# Substitutions in a minibinder against a ribonuclease P protein

The binder covered an exposed sheet on the target, the edge of that sheet and the flanking helices, a surface where hydrophobic patches lay among arginines and lysines. The target was the ribonuclease P protein component from a Cloacimonadota bacterium.

Target sequence: MARFITRHHEYRSLFPCEFYLRSEHFLAAVTSSDAEFSLGITIGKNIGKAHQRNKLKRRIKAFMRSNEQLLPDGFKLNLIARVGAAQLSWPSLCEQLHQIIQSLKDRSLK

Starting binder, 80 residues: SEKKTYKDIYRVLRAAGLDADEILIILLSVASIIFNEKRAYSIVFRLYAAAQNGEIEDFLNEDDDDDDDDDYFEFYFFKF

Computed backbone of the complex, before any changes:
Amino acid sequence: MARFITRHHEYRSLFPCEFYLRSEHFLAAVTSSDAEFSLGITIGKNIGKAHQRNKLKRRIKAFMRSNEQLLPDGFKLNLIARVGAAQLSWPSLCEQLHQIIQSLKDRSLK
Amino acid sequence: SEKKTYKDIYRVLRAAGLDADEILIILLSVASIIFNEKRAYSIVFRLYAAAQNGEIEDFLNEDDDDDDDDDYFEFYFFKF
Repeated sequence: MARFITRHHEYRSLFPCEFYLRSEHFLAAVTSSDAEFSLGITIGKNIGKAHQRNKLKRRIKAFMRSNEQLLPDGFKLNLIARVGAAQLSWPSLCEQLHQIIQSLKDRSLK
Repeated sequence: SEKKTYKDIYRVLRAAGLDADEILIILLSVASIIFNEKRAYSIVFRLYAAAQNGEIEDFLNEDDDDDDDDDYFEFYFFKF
């Protein structure tokens, strides 16, 4: 109960989003903030079985932690998985996540 | 009903030419502002899943009765 209440406030803070970005298997909703980079990961149950969804979450988190230097402060990114995301190879997943982060950085320079 | 509201918005926006991703973004904002509860987001994600699976017409034609619409998605949050 307490954990959900905290996560609800965090999820609520991601909307309304200011713009969105796309890759083949992800939709990324973006909101500005005054804080460090924040990441939401949203995975519908249609994406796969529980172990597949957990693996996808761990791989996205691992990518972001390994690439923290690329993550622009002042944004909240809600990464929403699309069908097929749980079946991506590691290189393909990384490529799509890099694409989204680069698009975010390109958009933020304007 | 809440579910009827999302269906009506979907129909209008789809007729206006928006794709499922664009509609999802709008519906999530509606869920956040007007209803602001986990069930609201779950209904929106059920709709999105139906659109991705080619089952949107079945979802739109379902009764608006209380179905099991809980916990259709998982959310994780990290600060860096």

The binder's second and third helices lay across this surface, while its C-terminal strand and adjoining loops paired with the target backbone between Phe37 and Lys45. All structures and outcomes here were predicted by computation, and none was checked by experiment. Each variant was made from, and compared with, the best binder up to that point, called the parent sequence.

## Glutamine in place of Glu37, tryptophan in place of Phe77

The binder's loop residue Glu37 grazed target His8, and Phe77 in the strand rested against target Glu10 and Ser38. The variant scored below the parent sequence and was dropped. Gln37 hydrogen-bonded to target His8 and Trp77 reached further across the sheet, but binder Asn36 lost its packing against target Arg12. The added contacts did not explain the decline.

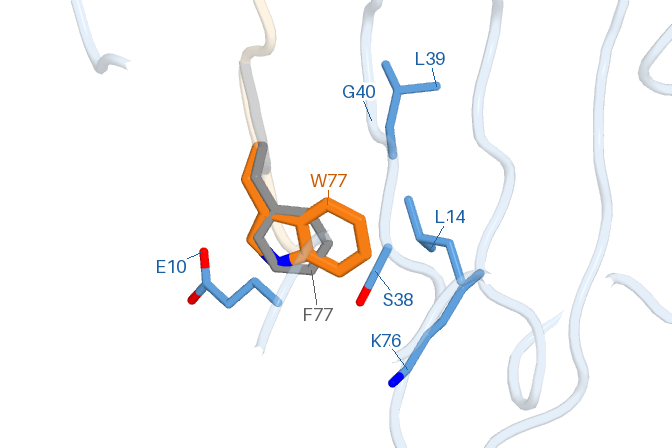
Tryptophan (orange) in place of Phe77 (gray), with target residues in blue, including Glu10, Leu14 and Ser38. Each close-up shows one of several predicted models, with close polar atoms joined by dashes; the discussion ignores those that don't recur across predictions.

## Valine in place of both Asp19 and Glu22

Asp19, in a loop, formed a salt bridge with target Arg22, and Glu22 in helix 2 hydrogen-bonded to target Tyr20. This pair underperformed heavily in silico. No reliable pose emerged, perhaps because valine could supply neither polar interaction.

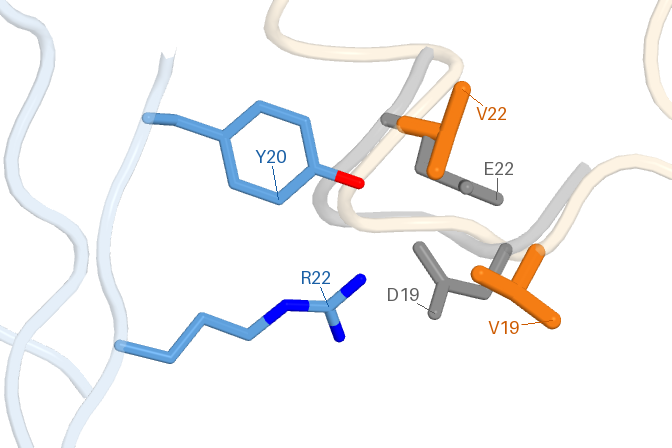
Valines in place of Asp19 and Glu22, overlaid on the parent's pose beside target Tyr20 and Arg22.

## Phenylalanine in place of Tyr41, leucine in place of Phe80

Tyr41 in helix 3 touched target Tyr11, while the terminal Phe80 sat among target Phe37, Leu39, Met64, Arg65, Glu68 and Leu71. The variant scored far below the parent sequence, and its placement was uncertain. Leucine may have fitted that pocket poorly, although the lost tyrosine hydroxyl could also have mattered.

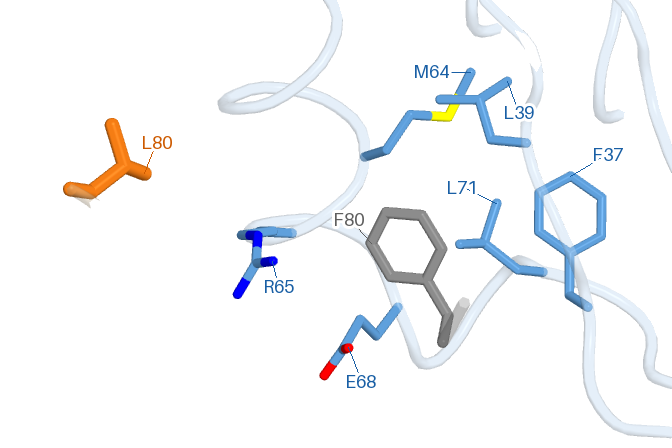
Leucine in place of Phe80, overlaid on the parent's pose near target Phe37, Leu39 and Met64.

## Valine in place of both Asn53 and Phe80

Asn53 in helix 3 only brushed target Asn46 and Val83, whereas Phe80 filled the pocket beside target Met64. The result fell far below the parent sequence, with no dependable pose. Shrinking the pocket residue seemed the likelier cause.

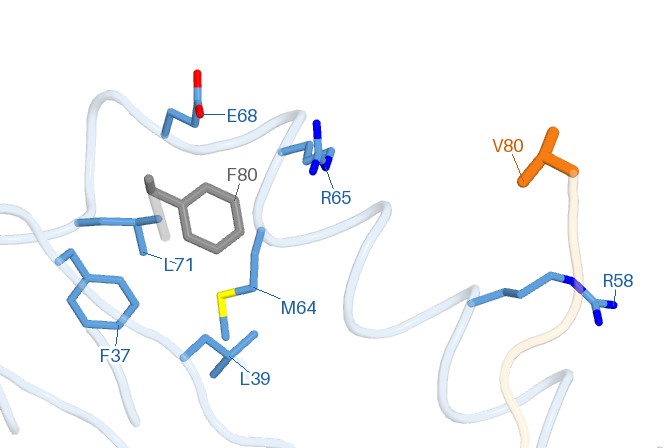
Valine in place of Phe80, overlaid on the parent's pose near target Phe37, Met64 and Leu71.

## Proline in place of Leu28, leucine in place of Tyr76

Leu28 in helix 2 contacted target Phe15, and Tyr76 in the strand lay against target Ile41 and Lys57. The variant underperformed by a wide margin and could not be placed reliably. Proline, lacking a backbone amide hydrogen, may have disrupted the helix.

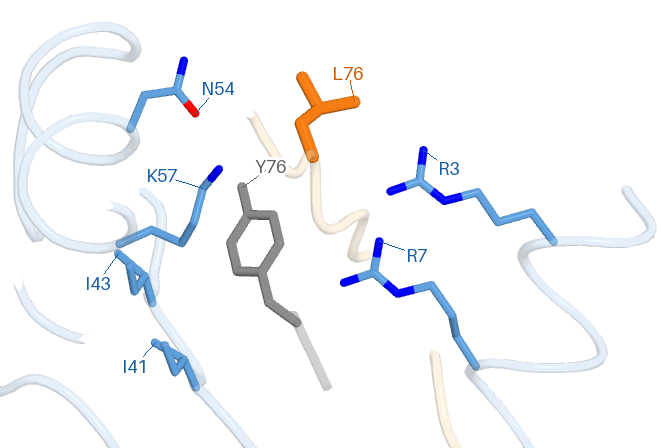
Leucine in place of Tyr76, overlaid on the parent's pose near target Ile41 and Lys57.

## Glutamine in place of Asp19, aspartate in place of Glu22

The original acids engaged target Arg22 and Tyr20, respectively. These substitutions scored far below the parent sequence. Asp22 kept the hydrogen bond, but Gln19 found no stable partner, the pose shifted, and binder Leu24 left target Ile80. Charge at position 19, reach at position 22 or both probably helped seat the helix.

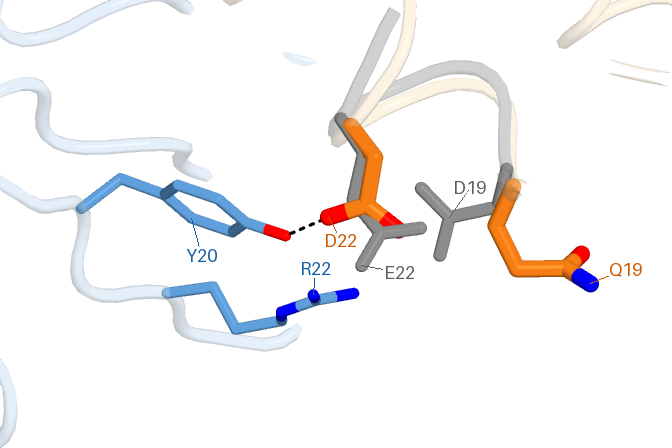
Glutamine in place of Asp19 and aspartate in place of Glu22, with target Tyr20 and Arg22.

## Asparagine in place of Asp21, leucine in place of Tyr72

Asp21 in helix 2 formed salt bridges with target Arg22 and Arg82, and the loop residue Tyr72 paired with the backbone of target Lys45. In silico, the variant greatly underperformed. Its pose was unresolved, plausibly because a neutral amide could not balance the arginines.

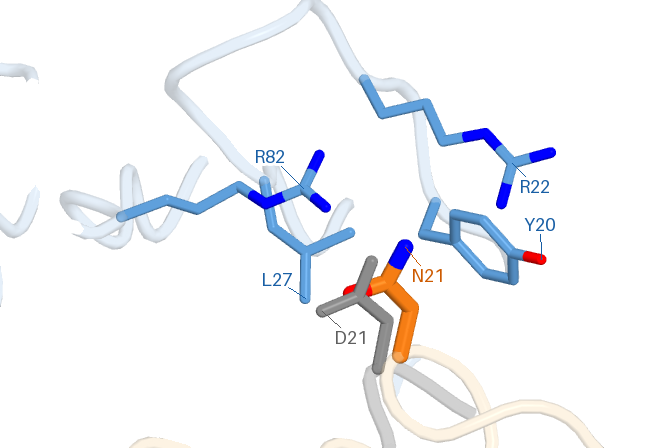
Asparagine in place of Asp21, with target Tyr20, Arg22, Leu27 and Arg82.

## Phenylalanine in place of Tyr72, aspartate in place of Tyr76

Tyr72 and Tyr76 made backbone hydrogen bonds to target Lys45 and Ile41, and the ring of Tyr76 also lay against target Ile41 and Lys57. This variant outperformed the starting design in silico and became the parent sequence. Both backbone bonds survived, Phe72 packed against target Asn46, and Asp76 formed a salt bridge with target Arg3. Binder Glu74 also gained a bridge to target Lys57. An acid likely suited these basic surroundings, though neither substitution was tested alone.

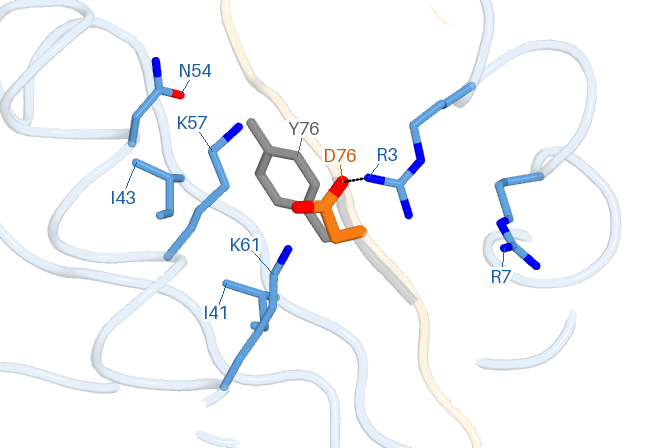
Aspartate in place of Tyr76, with target Arg3, Arg7, Ile41, Lys57 and Lys61.

## Valine in place of Phe73, tryptophan in place of Asp76

Phe73 in the strand nestled against target Phe4, Tyr11 and Thr42, while Asp76 paired with target Arg3. The variant scored far below the new parent sequence, without a trustworthy pose. Lost aromatic packing and lost charge were both plausible causes.

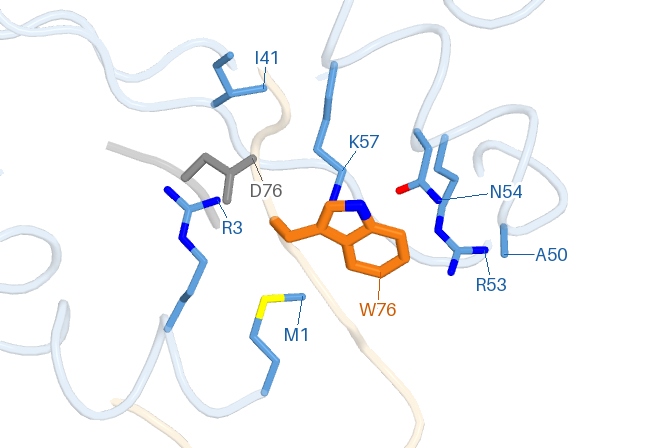
Tryptophan in place of Asp76, overlaid on the parent's pose near target Arg3, Ile41 and Lys57.

## Tyrosine in place of Phe73, asparagine in place of Asp76

Phe73 faced the target's aromatic Phe4 and Tyr11, and Asp76 engaged target Arg3 and Ile41. These near matches in shape underperformed severely. Neither new residue held a steady contact, suggesting that the added hydroxyl, the missing charge or both were poorly tolerated.

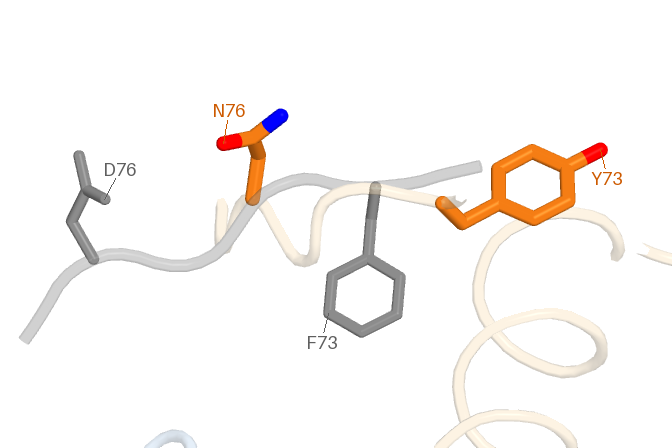
Tyrosine in place of Phe73 and asparagine in place of Asp76, with the parent overlaid on the variant's pose.

## Leucine in place of Glu74, isoleucine in place of Phe75

In the strand, Glu74 bridged target Arg53 and Lys57, and Phe75 touched target Arg7, Tyr11, Leu14 and Gly40. The pair scored far below the parent sequence. Leu74 kept only its backbone bond to target Ile43, and Ile75 touched only target Tyr11, so backbone pairing apparently needed side-chain support.

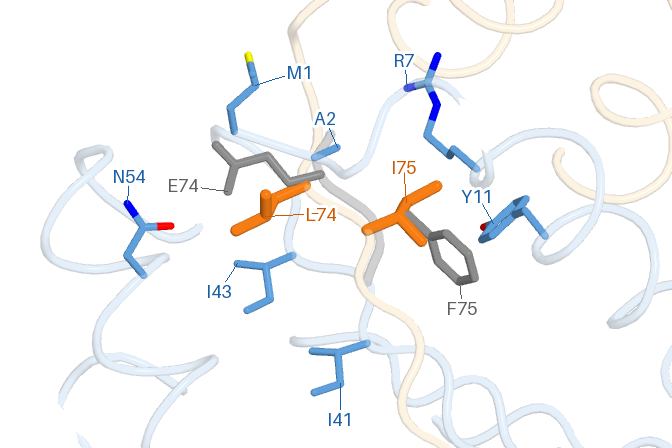
Leucine in place of Glu74 and isoleucine in place of Phe75, with target Arg7, Tyr11 and Ile43.

## Alanine in place of Leu28, tryptophan in place of Phe80

Leu28 leaned on target Phe15, and Phe80 occupied the pocket lined by target Leu39 and Met64. The variant underperformed badly in silico and gave no convincing pose. Alanine may have left a gap, or tryptophan may have crowded the pocket.

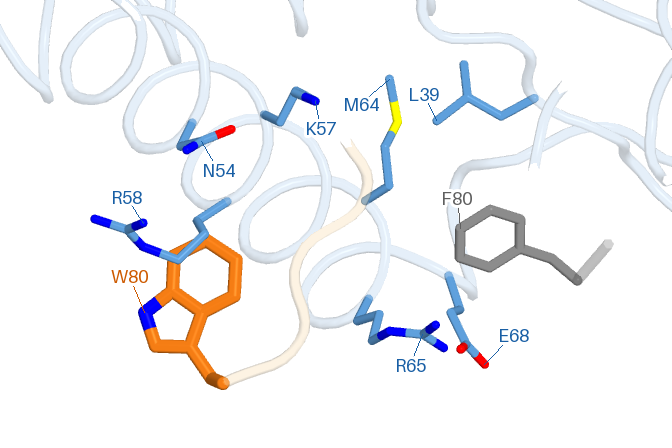
Tryptophan in place of Phe80, overlaid on the parent's pose near target Leu39, Met64 and Arg65.

## Tyrosine in place of Glu22, methionine in place of Gln52

Glu22 hydrogen-bonded to target Tyr20, and Gln52 in helix 3 touched target Arg82 and bonded to the backbone of target Val83. The variant underperformed sharply. Tyr22 still packed against target Tyr20, but Met52 scarcely reached target Arg82. Both hydrogen bonds were gone, which may account for the result.

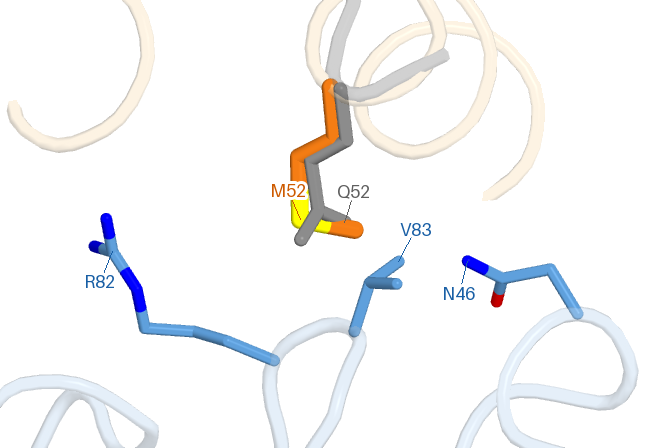
Methionine in place of Gln52, with target Asn46, Arg82 and Val83.

## Tryptophan in place of Phe45, methionine in place of Phe75

Phe45 in helix 3 touched target Thr42, and Phe75 sat among target Arg7, Tyr11, Leu14 and Gly40. Together the substitutions scored far below the parent sequence. Trp45 also reached target Ile80, but binder Leu24 lost its contact there, and Met75 met only target Tyr11 and Thr42. Crowding at position 45 or the missing ring at 75 could have been responsible.

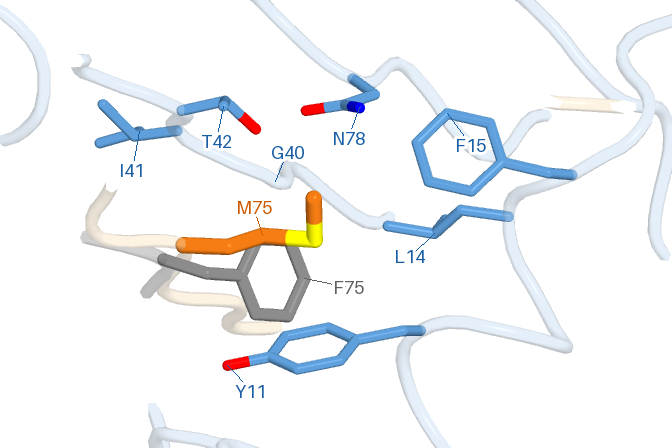
Methionine in place of Phe75, with target Tyr11, Leu14, Gly40 and Thr42.

## Glutamate in place of Phe77, tryptophan in place of Phe80

Phe77 lay against target Glu10, Ser38 and Leu39, while Phe80 filled its pocket and paired with the backbone of target Phe37. The variant greatly underperformed in silico. Glu77 sat close to target Glu10, where the like charges probably repelled. Trp80 lost the backbone bond and its packing against target Phe37 and Leu39, suggesting a poorer fit.

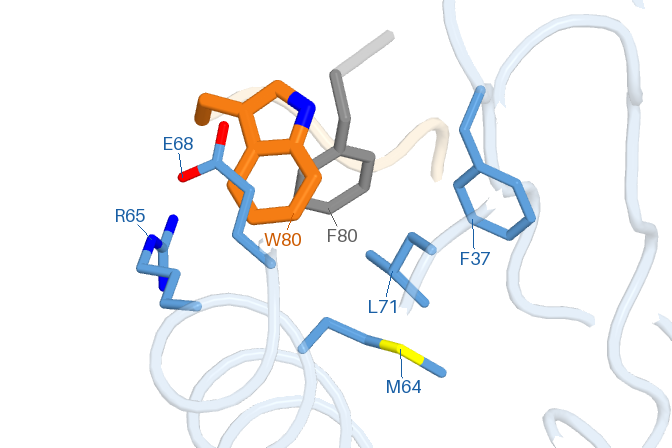
Tryptophan in place of Phe80, with the parent overlaid on the variant's pose near target Phe37, Met64 and Leu71.

## Asparagine in place of Ser29, alanine in place of Ser32

In helix 2, Ser29 touched target Pro16 and Ser32 touched target Phe15. This variant scored above the parent sequence and replaced it. Both contacts remained, and Asn29 also packed against target Cys17 and hydrogen-bonded to its backbone. That bond, alanine's preference for helices or both may have helped.

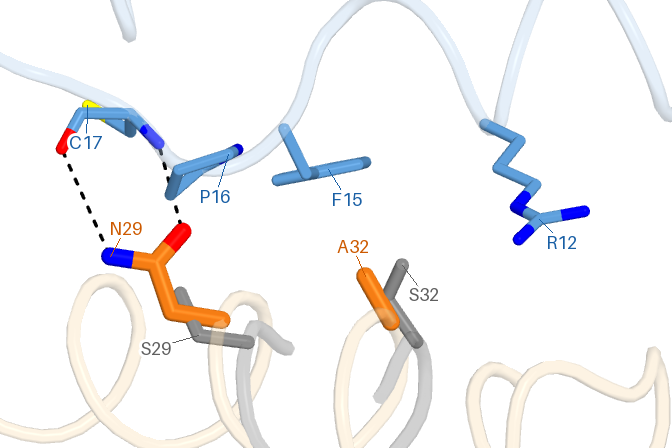
Asparagine in place of Ser29 and alanine in place of Ser32, with target Arg12, Phe15, Pro16 and Cys17.

## Leucine in place of Phe45, glutamate in place of Phe78

Phe45 now contacted target Thr42 and Ile80, and Phe78 in the strand rested on target Ile41 and Lys61. The pair outperformed the parent sequence in silico and was carried forward. Leu45 touched only target Thr42. Glu78 kept the backbone bond to target Leu39 and formed a salt bridge with target Arg65, while binder Asp76 gained one with target Lys61. Charge matching along this basic helix was a likely reason, though leucine may have contributed.

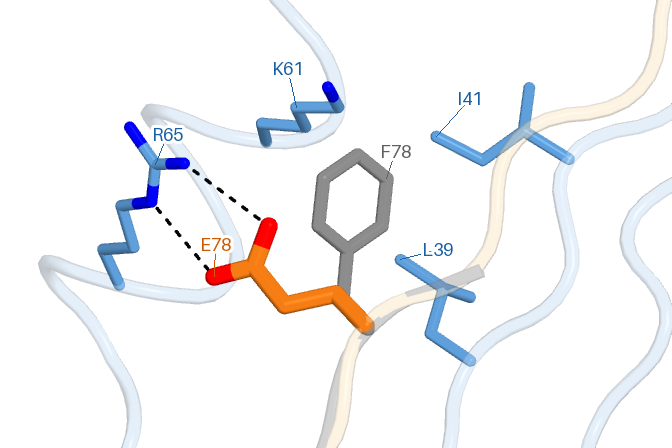
Glutamate in place of Phe78, with target Leu39, Ile41, Lys61 and Arg65.

## Glutamate in place of Gln52, serine in place of Phe77

In this parent, Gln52 only skimmed target Arg82 and Val83, and Phe77 covered target Glu10, Ser38 and Leu39. The variant scored far below it. Glu52 bonded to the backbone of target Val83 and Ser77 to target Glu10, but helix 2 lost contacts. The new hydrogen bonds perhaps could not make up for the ring's packing.

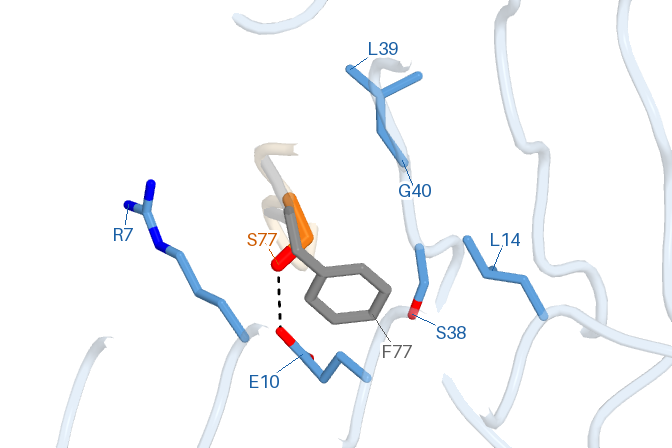
Serine in place of Phe77, with target Glu10, Ser38 and Leu39.

## Valine in place of Tyr48, asparagine in place of Phe75

Tyr48 in helix 3 hydrogen-bonded to target Arg82, and Phe75 lay among target Arg7, Glu10, Tyr11, Leu14 and Gly40. In silico, this pair underperformed by a wide margin. Val48 made no lasting contact, and Asn75 only bonded to the backbone of target Ile41. Losing the buried ring was probably costly, as the lost tyrosine bond may also have been.

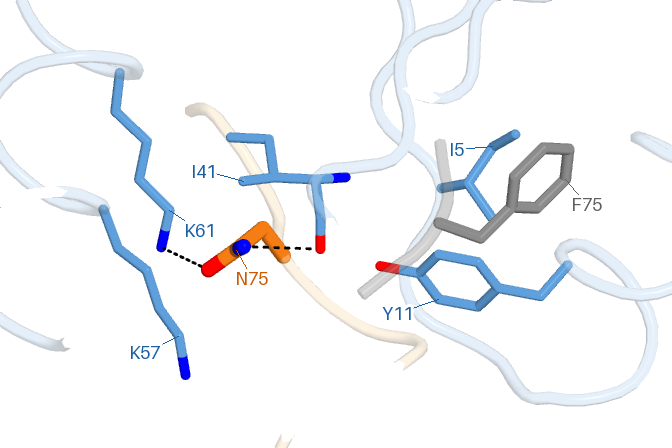
Asparagine in place of Phe75, with the parent overlaid on the variant's pose near target Tyr11 and Ile41.

## The final design and what the predictions favored

The best design carried Asn29, Ala32, Leu45, Phe72, Asp76 and Glu78. It scored far above the starting binder, with a confidently predicted interface.

Final sequence: SEKKTYKDIYRVLRAAGLDADEILIILLNVAAIIFNEKRAYSIVLRLYAAAQNGEIEDFLNEDDDDDDDDDFFEFDFEKF

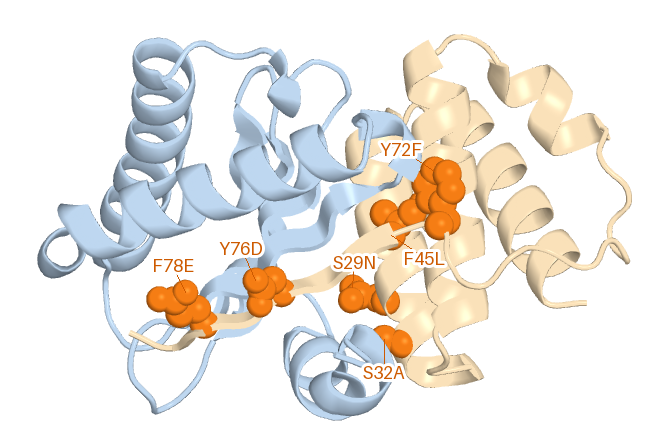
The final complex, with the target pale blue, the binder pale orange and the side chains changed from the start as orange spheres.

Because substitutions came in pairs, preferences at single positions remained inferences. The predictions favored a binder strand that paired with the target's sheet and alternated in chemistry. Acids at binder positions 74, 76 and 78 faced target Arg53, Lys57, Lys61 and Arg65, while phenylalanines at 73, 75 and 77 packed against the target's first helix and sheet. Phenylalanine was also preferred at 80, in the pocket beside target Met64.

Elsewhere, they favored aspartates at binder positions 19 and 21 for target Arg22 and Arg82, glutamate at 22 for target Tyr20, and nonpolar side chains at 28 and 32 for target Phe15, alongside asparagine at 29. They argued against removing those acids, resizing the anchoring rings or making them polar, putting proline in helix 2, and placing an acid beside target Glu10.